The starting design is a 65-residue minibinder that lays two helices against KdsC, the 3-deoxy-D-manno-octulosonate 8-phosphate phosphatase.

The target sequence: MTELRERASRIRLVIFDVDGVLTDGSLYLGDDGQEYKAFNARDGHGMVLLQESGVHLAVITGRTSNVVRMRMESLGVSDIFQGYRHKLPAYEQIKQRHGLSDDQIAYVGDDVIDLPVMRRVGLAIAVADADPRVRELAHWRTTAPGGRGAAREVCELILDAQGRLAPLLASYA

The starting binder: SEAEEIEEDYRDNLRNYRNFLRETVRAYRRARSGASRDKVLRSFAIINGAFMEEFAEIAERLRRQ

Co-folded model of the target and the binder:
Amino acid sequence: MTELRERASRIRLVIFDVDGVLTDGSLYLGDDGQEYKAFNARDGHGMVLLQESGVHLAVITGRTSNVVRMRMESLGVSDIFQGYRHKLPAYEQIKQRHGLSDDQIAYVGDDVIDLPVMRRVGLAIAVADADPRVRELAHWRTTAPGGRGAAREVCELILDAQGRLAPLLASYA
Amino acid sequence: SEAEEIEEDYRDNLRNYRNFLRETVRAYRRARSGASRDKVLRSFAIINGAFMEEFAEIAERLRRQ
């Protein structure tokens, strides 16, 4: 078992940044001051499958958006931390809620705001188009960019490392 | 400006801290045993420490202005 697979096998919680990870980082702004976000359906399905296997999901974002709450609730994600420009206090709150150690947590990030949490977690993951400093720190990098399959890849890595991906895929055969 | 960014950062962290304190009080009041209360207080100490580190970092940025 590789070191990456050993790290992924221990994961009980995955924390995602939103912008640039679950989205492609684009801001869609209307003349009325509305903001829109585009989420990826394949990413969402991967997140549901991982949750059904017993791994918890959470998000930490520096922005506040009702669309994020709506999307996360539709996926069954209840740990939604918005408005955290400093992510460590949110990280500690999520960790304490679940009674986990750093080694049991994965974090998926794309920009320097994610570095403080990524230095702490047992599995730090950068999306393909993440900032170079984030990619350098990460234990693993996706091939798909943020908002276009990156979160799906993360979910499949963890499912596979825990022996659950092959049986799951066989059920669709 | 830099000063406006520091103030905004402080305000955001303070809002999050107030929400955390409110949730801590609610959790403490819902706890029905000494063991449950002890767990709430231990969690508070850890998370409170993370907030204090962030406030200290903001203050250091202000000092460097």
């Amino acid at each position: 078992m590789t070191e990456l697979r050993e790290r992924a096998s221990r994961i009980r919680l995955v924390i995602f940044d939103v912008d640039g990870v679950l989205t492609d980082g684009s801001l869609y702004l209307g003349d009325d001051g509305q903001e829109y976000k585009a989420f990826n359906a394949r990413d969402g399905h991967g997140m549901v499958l991982l949750q059904e296997s017993g791994v918890h999901l959470a998000v930490i974002t520096g922005r506040t958006s009702n669309v994020v709450r709506m999307r996360m609730e539709s996926l069954g994600v209840s740990d939604i931390f918005q408005g955290y420009r400093h992510k460590l206090p949110a990280y500690e709150q999520i960790k304490q809620r679940h009674g986990l150690s750093d080694d049991q947590i994965a974090y998926v990030g794309d920009d320097v705001i994610d570095l403080p949490v990524m230095r702490r977690v047992g599995l730090a993951i950068a999306v393909a188009d993440a900032d170079p400093r984030v990619r350098e720190l990460a234990h693993w990098r996706t091939t798909a960019p943020g908002g276009r399959g990156a979160a799906r890849e993360v979910c499949e890595l963890i499912l596979d490392a825990q022996g659950r991906l092959a049986p799951l895929l066989a059920s669709y055969a | 400006s830099e000063a406006e960014e520091i103030e905004e950062d402080y305000r955001d962290n303070l809002r999050n801290y107030r929400n955390f304190l409110r949730e801590t009080v609610r959790a403490y009041r819902r706890a029905r045993s000494g063991a449950s209360r002890d767990k709430v207080l231990r969690s508070f100490a850890i998370i409170n420490g993370a907030f204090m580190e962030e406030f200290a970092e903001i203050a250091e940025r202000l000092r460097r202005q």

The binder's first helix follows a target loop, where its E8 and D12 form salt bridges with R85, its D9 hydrogen-bonds to H86, and its N16 reaches G83 and Y84. Further along, binder F20 rests on target Q93. The second helix sets S43, I46, I47, A50 and F51 against the target helix carrying P89, E92, Q93 and Q96, while binder E54 meets target H86. Every structure here, and every verdict on whether binding rises, falls or holds, comes from computation rather than measurement. Each step mutates the best design so far, called the reference.

If D9E/E54D were made, would binding suffer? Yes, it is predicted to suffer. Both binder residues keep their charge but lose their hydrogen bonds to target H86. The longer E9 lies against target R85 instead, and the shorter D54 no longer reaches target P89. Reach seems to matter, though neither mutation can be blamed alone.

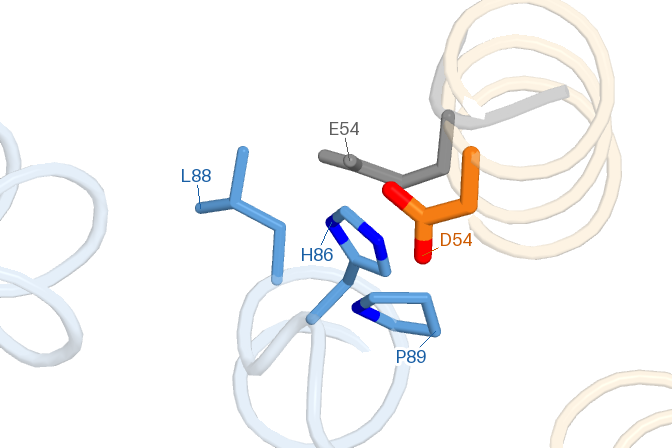
E54D, with the old side chain in gray, the new one in orange, and target H86, L88 and P89 in blue. Only one of the repeated predictions is pictured each time, with dashes for its possible hydrogen bonds; some don't hold up in repeat predictions, and the text doesn't count them.

Is the interaction likely to be reinforced by N16I? No, it is expected to be severely undermined. Isoleucine still touches target Y84, but its hydrocarbon side chain cannot copy asparagine's hydrogen bond to the target backbone at G83. Binder F20 also leaves target Q93, and new contacts on the second helix apparently fail to compensate.

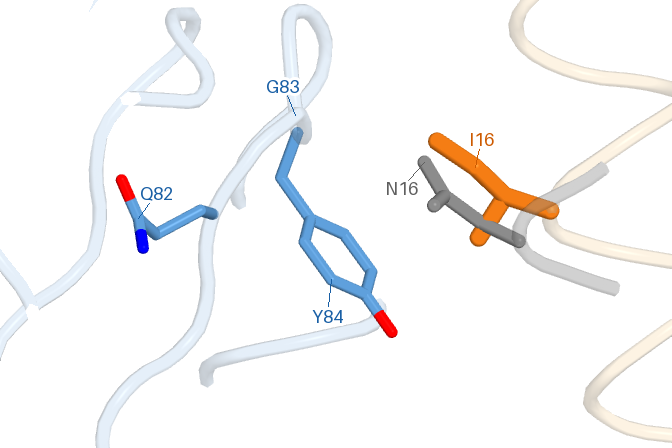
N16I beside target Q82, G83 and Y84.

Does the I47V variant show enhanced affinity over the reference? Yes, predicted affinity is enhanced, and this becomes the reference. Valine, one carbon smaller, stays against target E92 and Q93 and gives up Q96. It may fit more comfortably between the helices, but the contacts alone do not explain the gain.

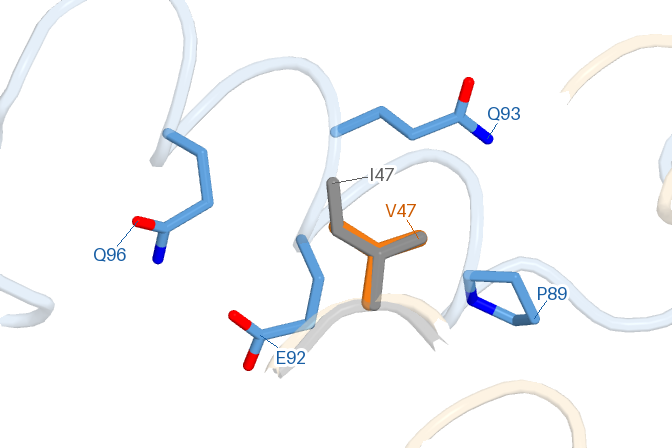
I47V facing target P89, E92, Q93 and Q96.

Would V47T/E54D cost the design some binding? Yes, modelled binding drops. Threonine resembles valine in shape but brings a hydroxyl into a packed spot, and it trades target E92 for P89. Binder D54 again lacks the hydrogen bond to target H86. Either change could be responsible.

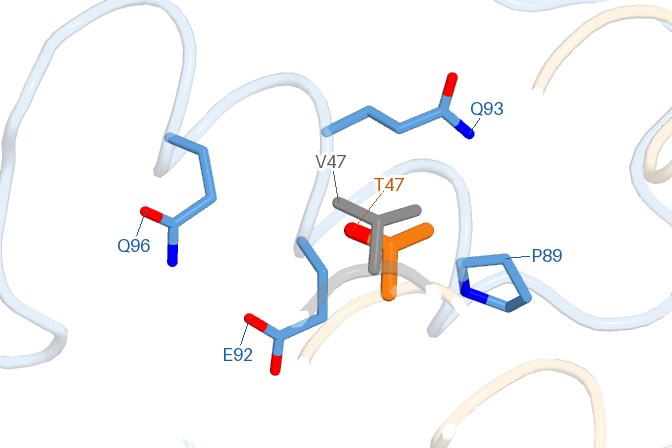
V47T with target P89, E92, Q93 and Q96.

Is F51H likely to strengthen the interaction? No, the prediction is far weaker. Histidine still sits on target P89, but binder R15, F20 and I46 lose their respective contacts with target G83, Q93 and Q96. A smaller, more polar ring may support the surrounding interface less well.

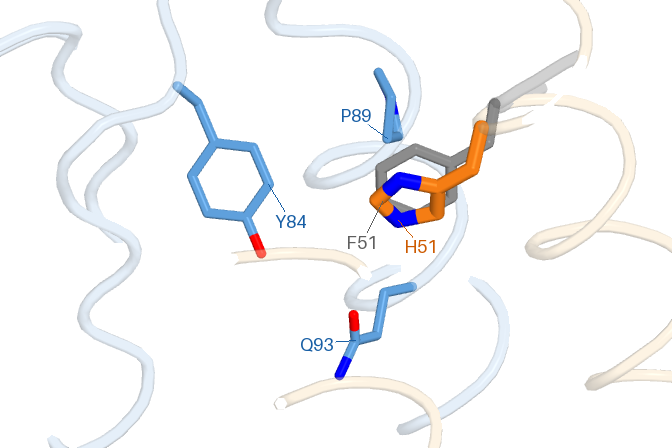
F51H near target Y84, P89 and Q93.

Does N16A/E54D bind more tightly than the reference? No, computed affinity is greatly diminished. Both binder positions still touch the target, but their hydrogen bonds to target G83 and H86 are gone. The effects cannot be separated here, although the result echoes N16I and suggests that asparagine's bond to the backbone matters.

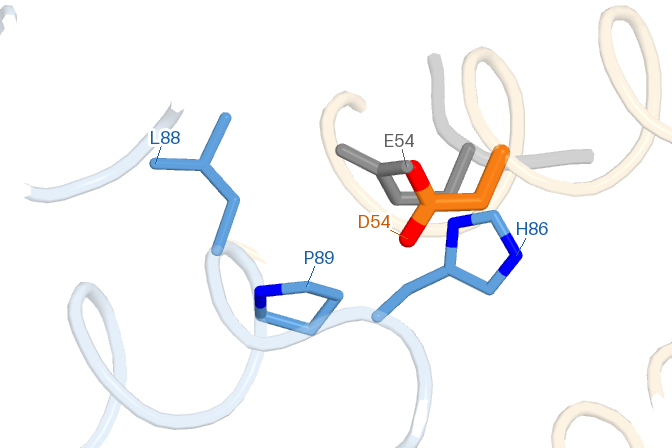
E54D alongside target H86, L88 and P89.

If S43E were made, would binding weaken? Yes, it is predicted to weaken. Glutamate leans on target Q96 just as serine does, so the contacts offer no clear reason. Its added bulk or charge may suit the spot poorly.

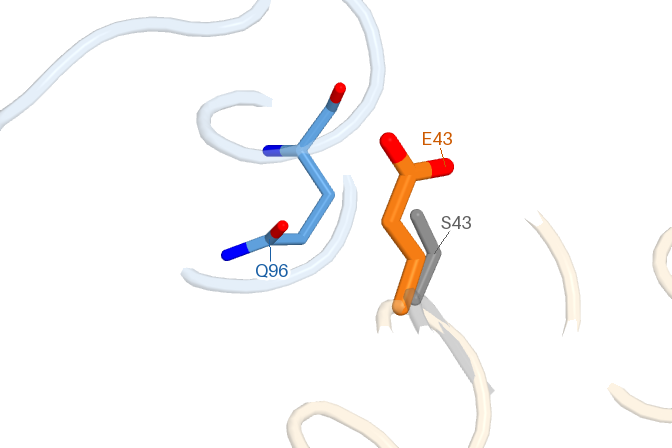
S43E next to target Q96.

Is the interaction likely to be reinforced by F20R/E54K? No, it is predicted to be badly undermined, and the binder cannot be placed reliably on the target. In the reference, binder F20 covers target Q93 and binder E54 hydrogen-bonds to target H86. Added positive charge may be unwelcome on a target surface bearing R85 and R97, but there are no dependable new contacts to check this against.

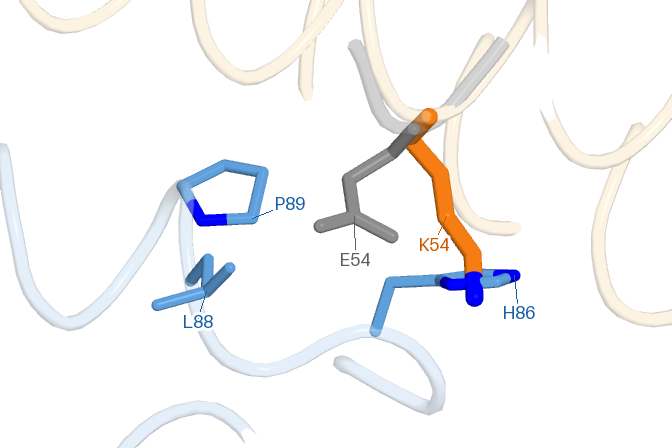
E54K, with the variant overlaid on the earlier design's pose, near target H86, L88 and P89.

Does the E5Q/E53D variant show enhanced affinity? Yes, its computed affinity is higher, and it becomes the reference, with I47V retained. Binder E5 and E53 only graze target R85 and R120, respectively, and their replacements make no lasting contact. The binder shifts, however, bringing its D9 against target R85 and its D12 to target T64 and G83, while other contacts lapse, including binder F51 with target P89. The benefit may come indirectly from this new seating.

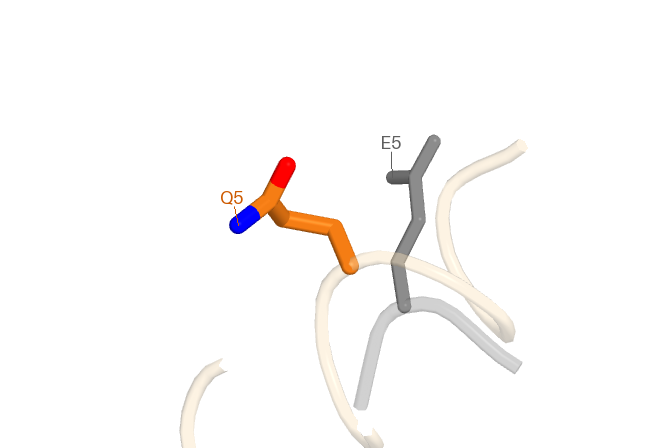
E5Q, with the old binder overlaid on the new pose and no target residue near enough to draw.

Would binding suffer with N13Q? Yes, the prediction is worse. Binder N13 has no settled partner on the target, and the longer glutamine only brushes target G83. The cost may lie elsewhere: binder R15 loses a hydrogen bond to the backbone of target Q82, and binder E57 loses a salt bridge with target R85.

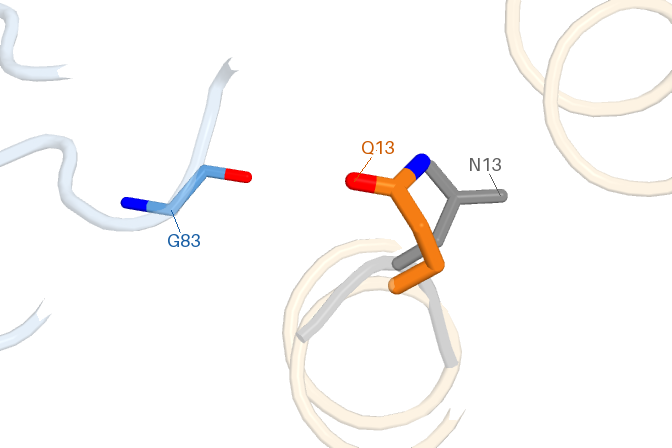
N13Q near target G83.

Is D12S likely to reinforce the interaction? No, it is expected to undermine it. Aspartate hydrogen-bonds to target T64 and nestles against G83, while the shorter, neutral serine hardly reaches either. Binder D9 also loses its salt bridge with target R85, suggesting that D12 helps position its neighbors.

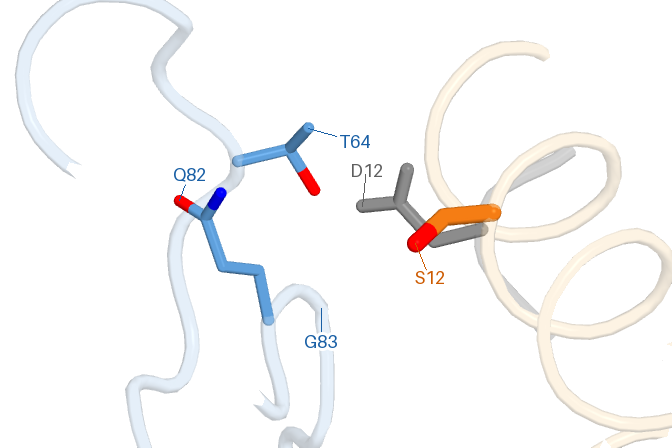
D12S with target T64, Q82 and G83.

Does E23D/R61F improve on the reference's affinity? No, predicted affinity is diminished. Binder position 23 still only skims target R97. Phenylalanine at 61 removes a positive charge near target R85, which ought to ease repulsion, but finds no stable contact itself. The pose shifts, with binder E8 and D12 pairing with target R85 while hydrogen bonds to target T64 disappear.

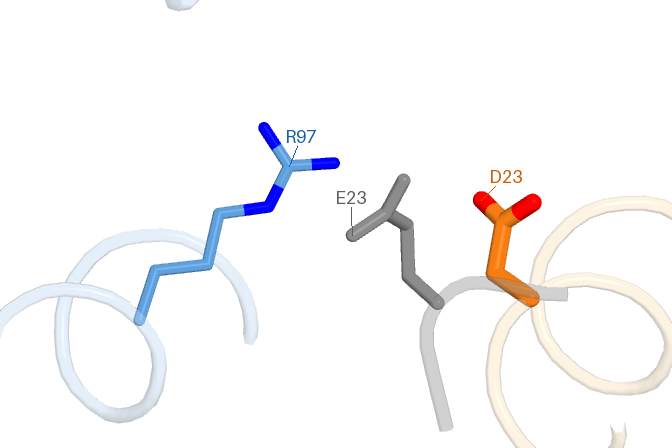
E23D beside target R97.

If E23Y/R61K were made, would binding suffer? Yes, modelled binding declines. Tyrosine lies against target R97 but gives up the complementary negative charge, and lysine leaves a positive charge near target R85. The added packing apparently does not pay for the pair of changes.

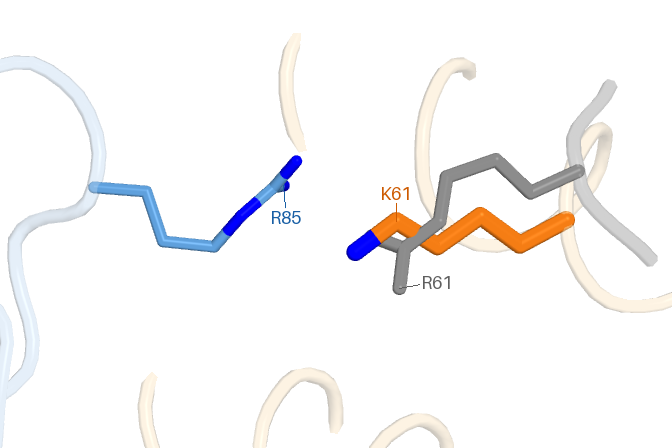
R61K beside target R85.

Is the interaction likely to be strengthened by E23W/S43N? No, it is predicted to stay about the same, so the reference stands. Tryptophan spreads across target Q96 and R97, and asparagine keeps serine's contact with Q96. Both may be tolerated, or their effects may cancel.

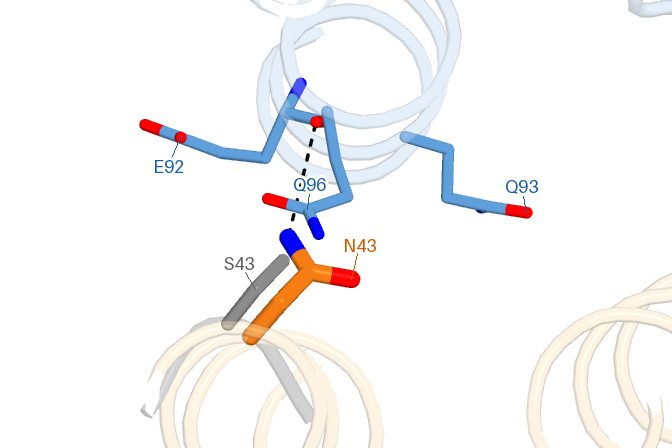
S43N facing target E92, Q93 and Q96.

Does the F51Y variant show enhanced affinity? No, computed affinity falls sharply. Tyrosine keeps phenylalanine's contact with target Y84, touches P89 and adds hydrogen bonds to Y84 and Q93. Yet the binder moves, and its D12 parts from target T64 and G83. Together with F51H, this suggests that the position prefers a nonpolar ring, even when a polar group can find partners.

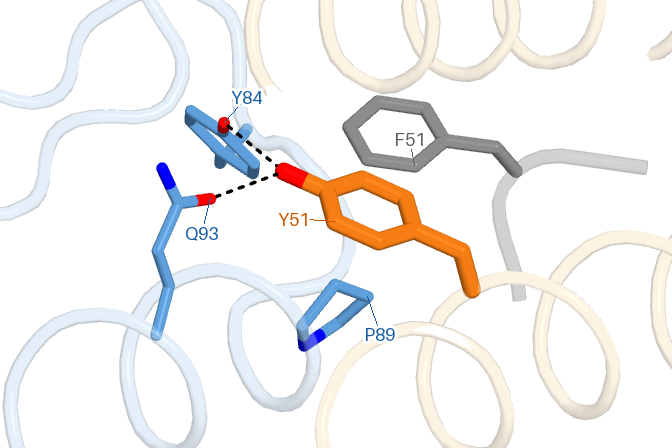
F51Y among target Y84, P89 and Q93.

Would binding suffer with Q5E/E54A? No, it is predicted to improve, and both mutations are kept. The restored binder E5 only grazes target R85. Alanine at 54 gives up the salt bridge that glutamate makes with R85 in the reference and rests on target H86. As the pose shifts, binder E8 and D12 pair with target R85, and binder D9 hydrogen-bonds to H86. A small side chain may leave room for this arrangement, though alanine is not tested alone.

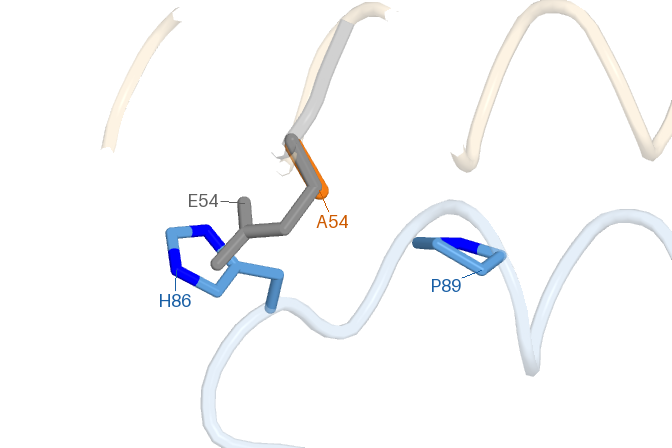
E54A, with the old binder overlaid on the new pose, beside target H86 and P89.

The best design overall carries I47V/E53D/E54A and is predicted to bind far better than the start, with a confidently modelled interface.

Its sequence: SEAEEIEEDYRDNLRNYRNFLRETVRAYRRARSGASRDKVLRSFAIVNGAFMDAFAEIAERLRRQ

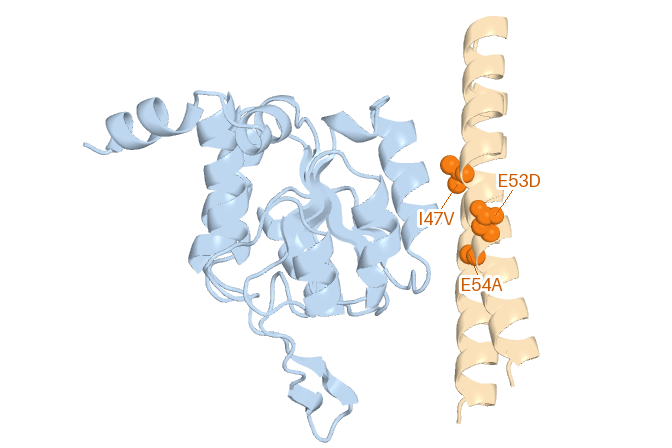
The whole final complex, with the target in pale blue, the binder in pale orange and side chains that differ from the start as orange spheres.

So what does this target want? Along its loop, the predictions favor acidic binder residues at 8, 9 and 12 to engage target R85 and H86, and asparagine at 16 to bond with the backbone of target G83. In the best design, binder A54, E57 and I58 also gather around target H86. Against the target helix, they favor mostly nonpolar packing from binder F20, I46, a compact V47, A50 and F51, with a neutral polar residue at 43 facing target Q96 and binder E23 pairing with target R97.

The predictions argue most strongly against losing the amide at binder position 16, putting a polar ring at 51, or adding positive charges at 20 and 54 together. They also disfavor serine at 12, glutamine at 13, glutamate at 43 and every combination tried with aspartate at 54.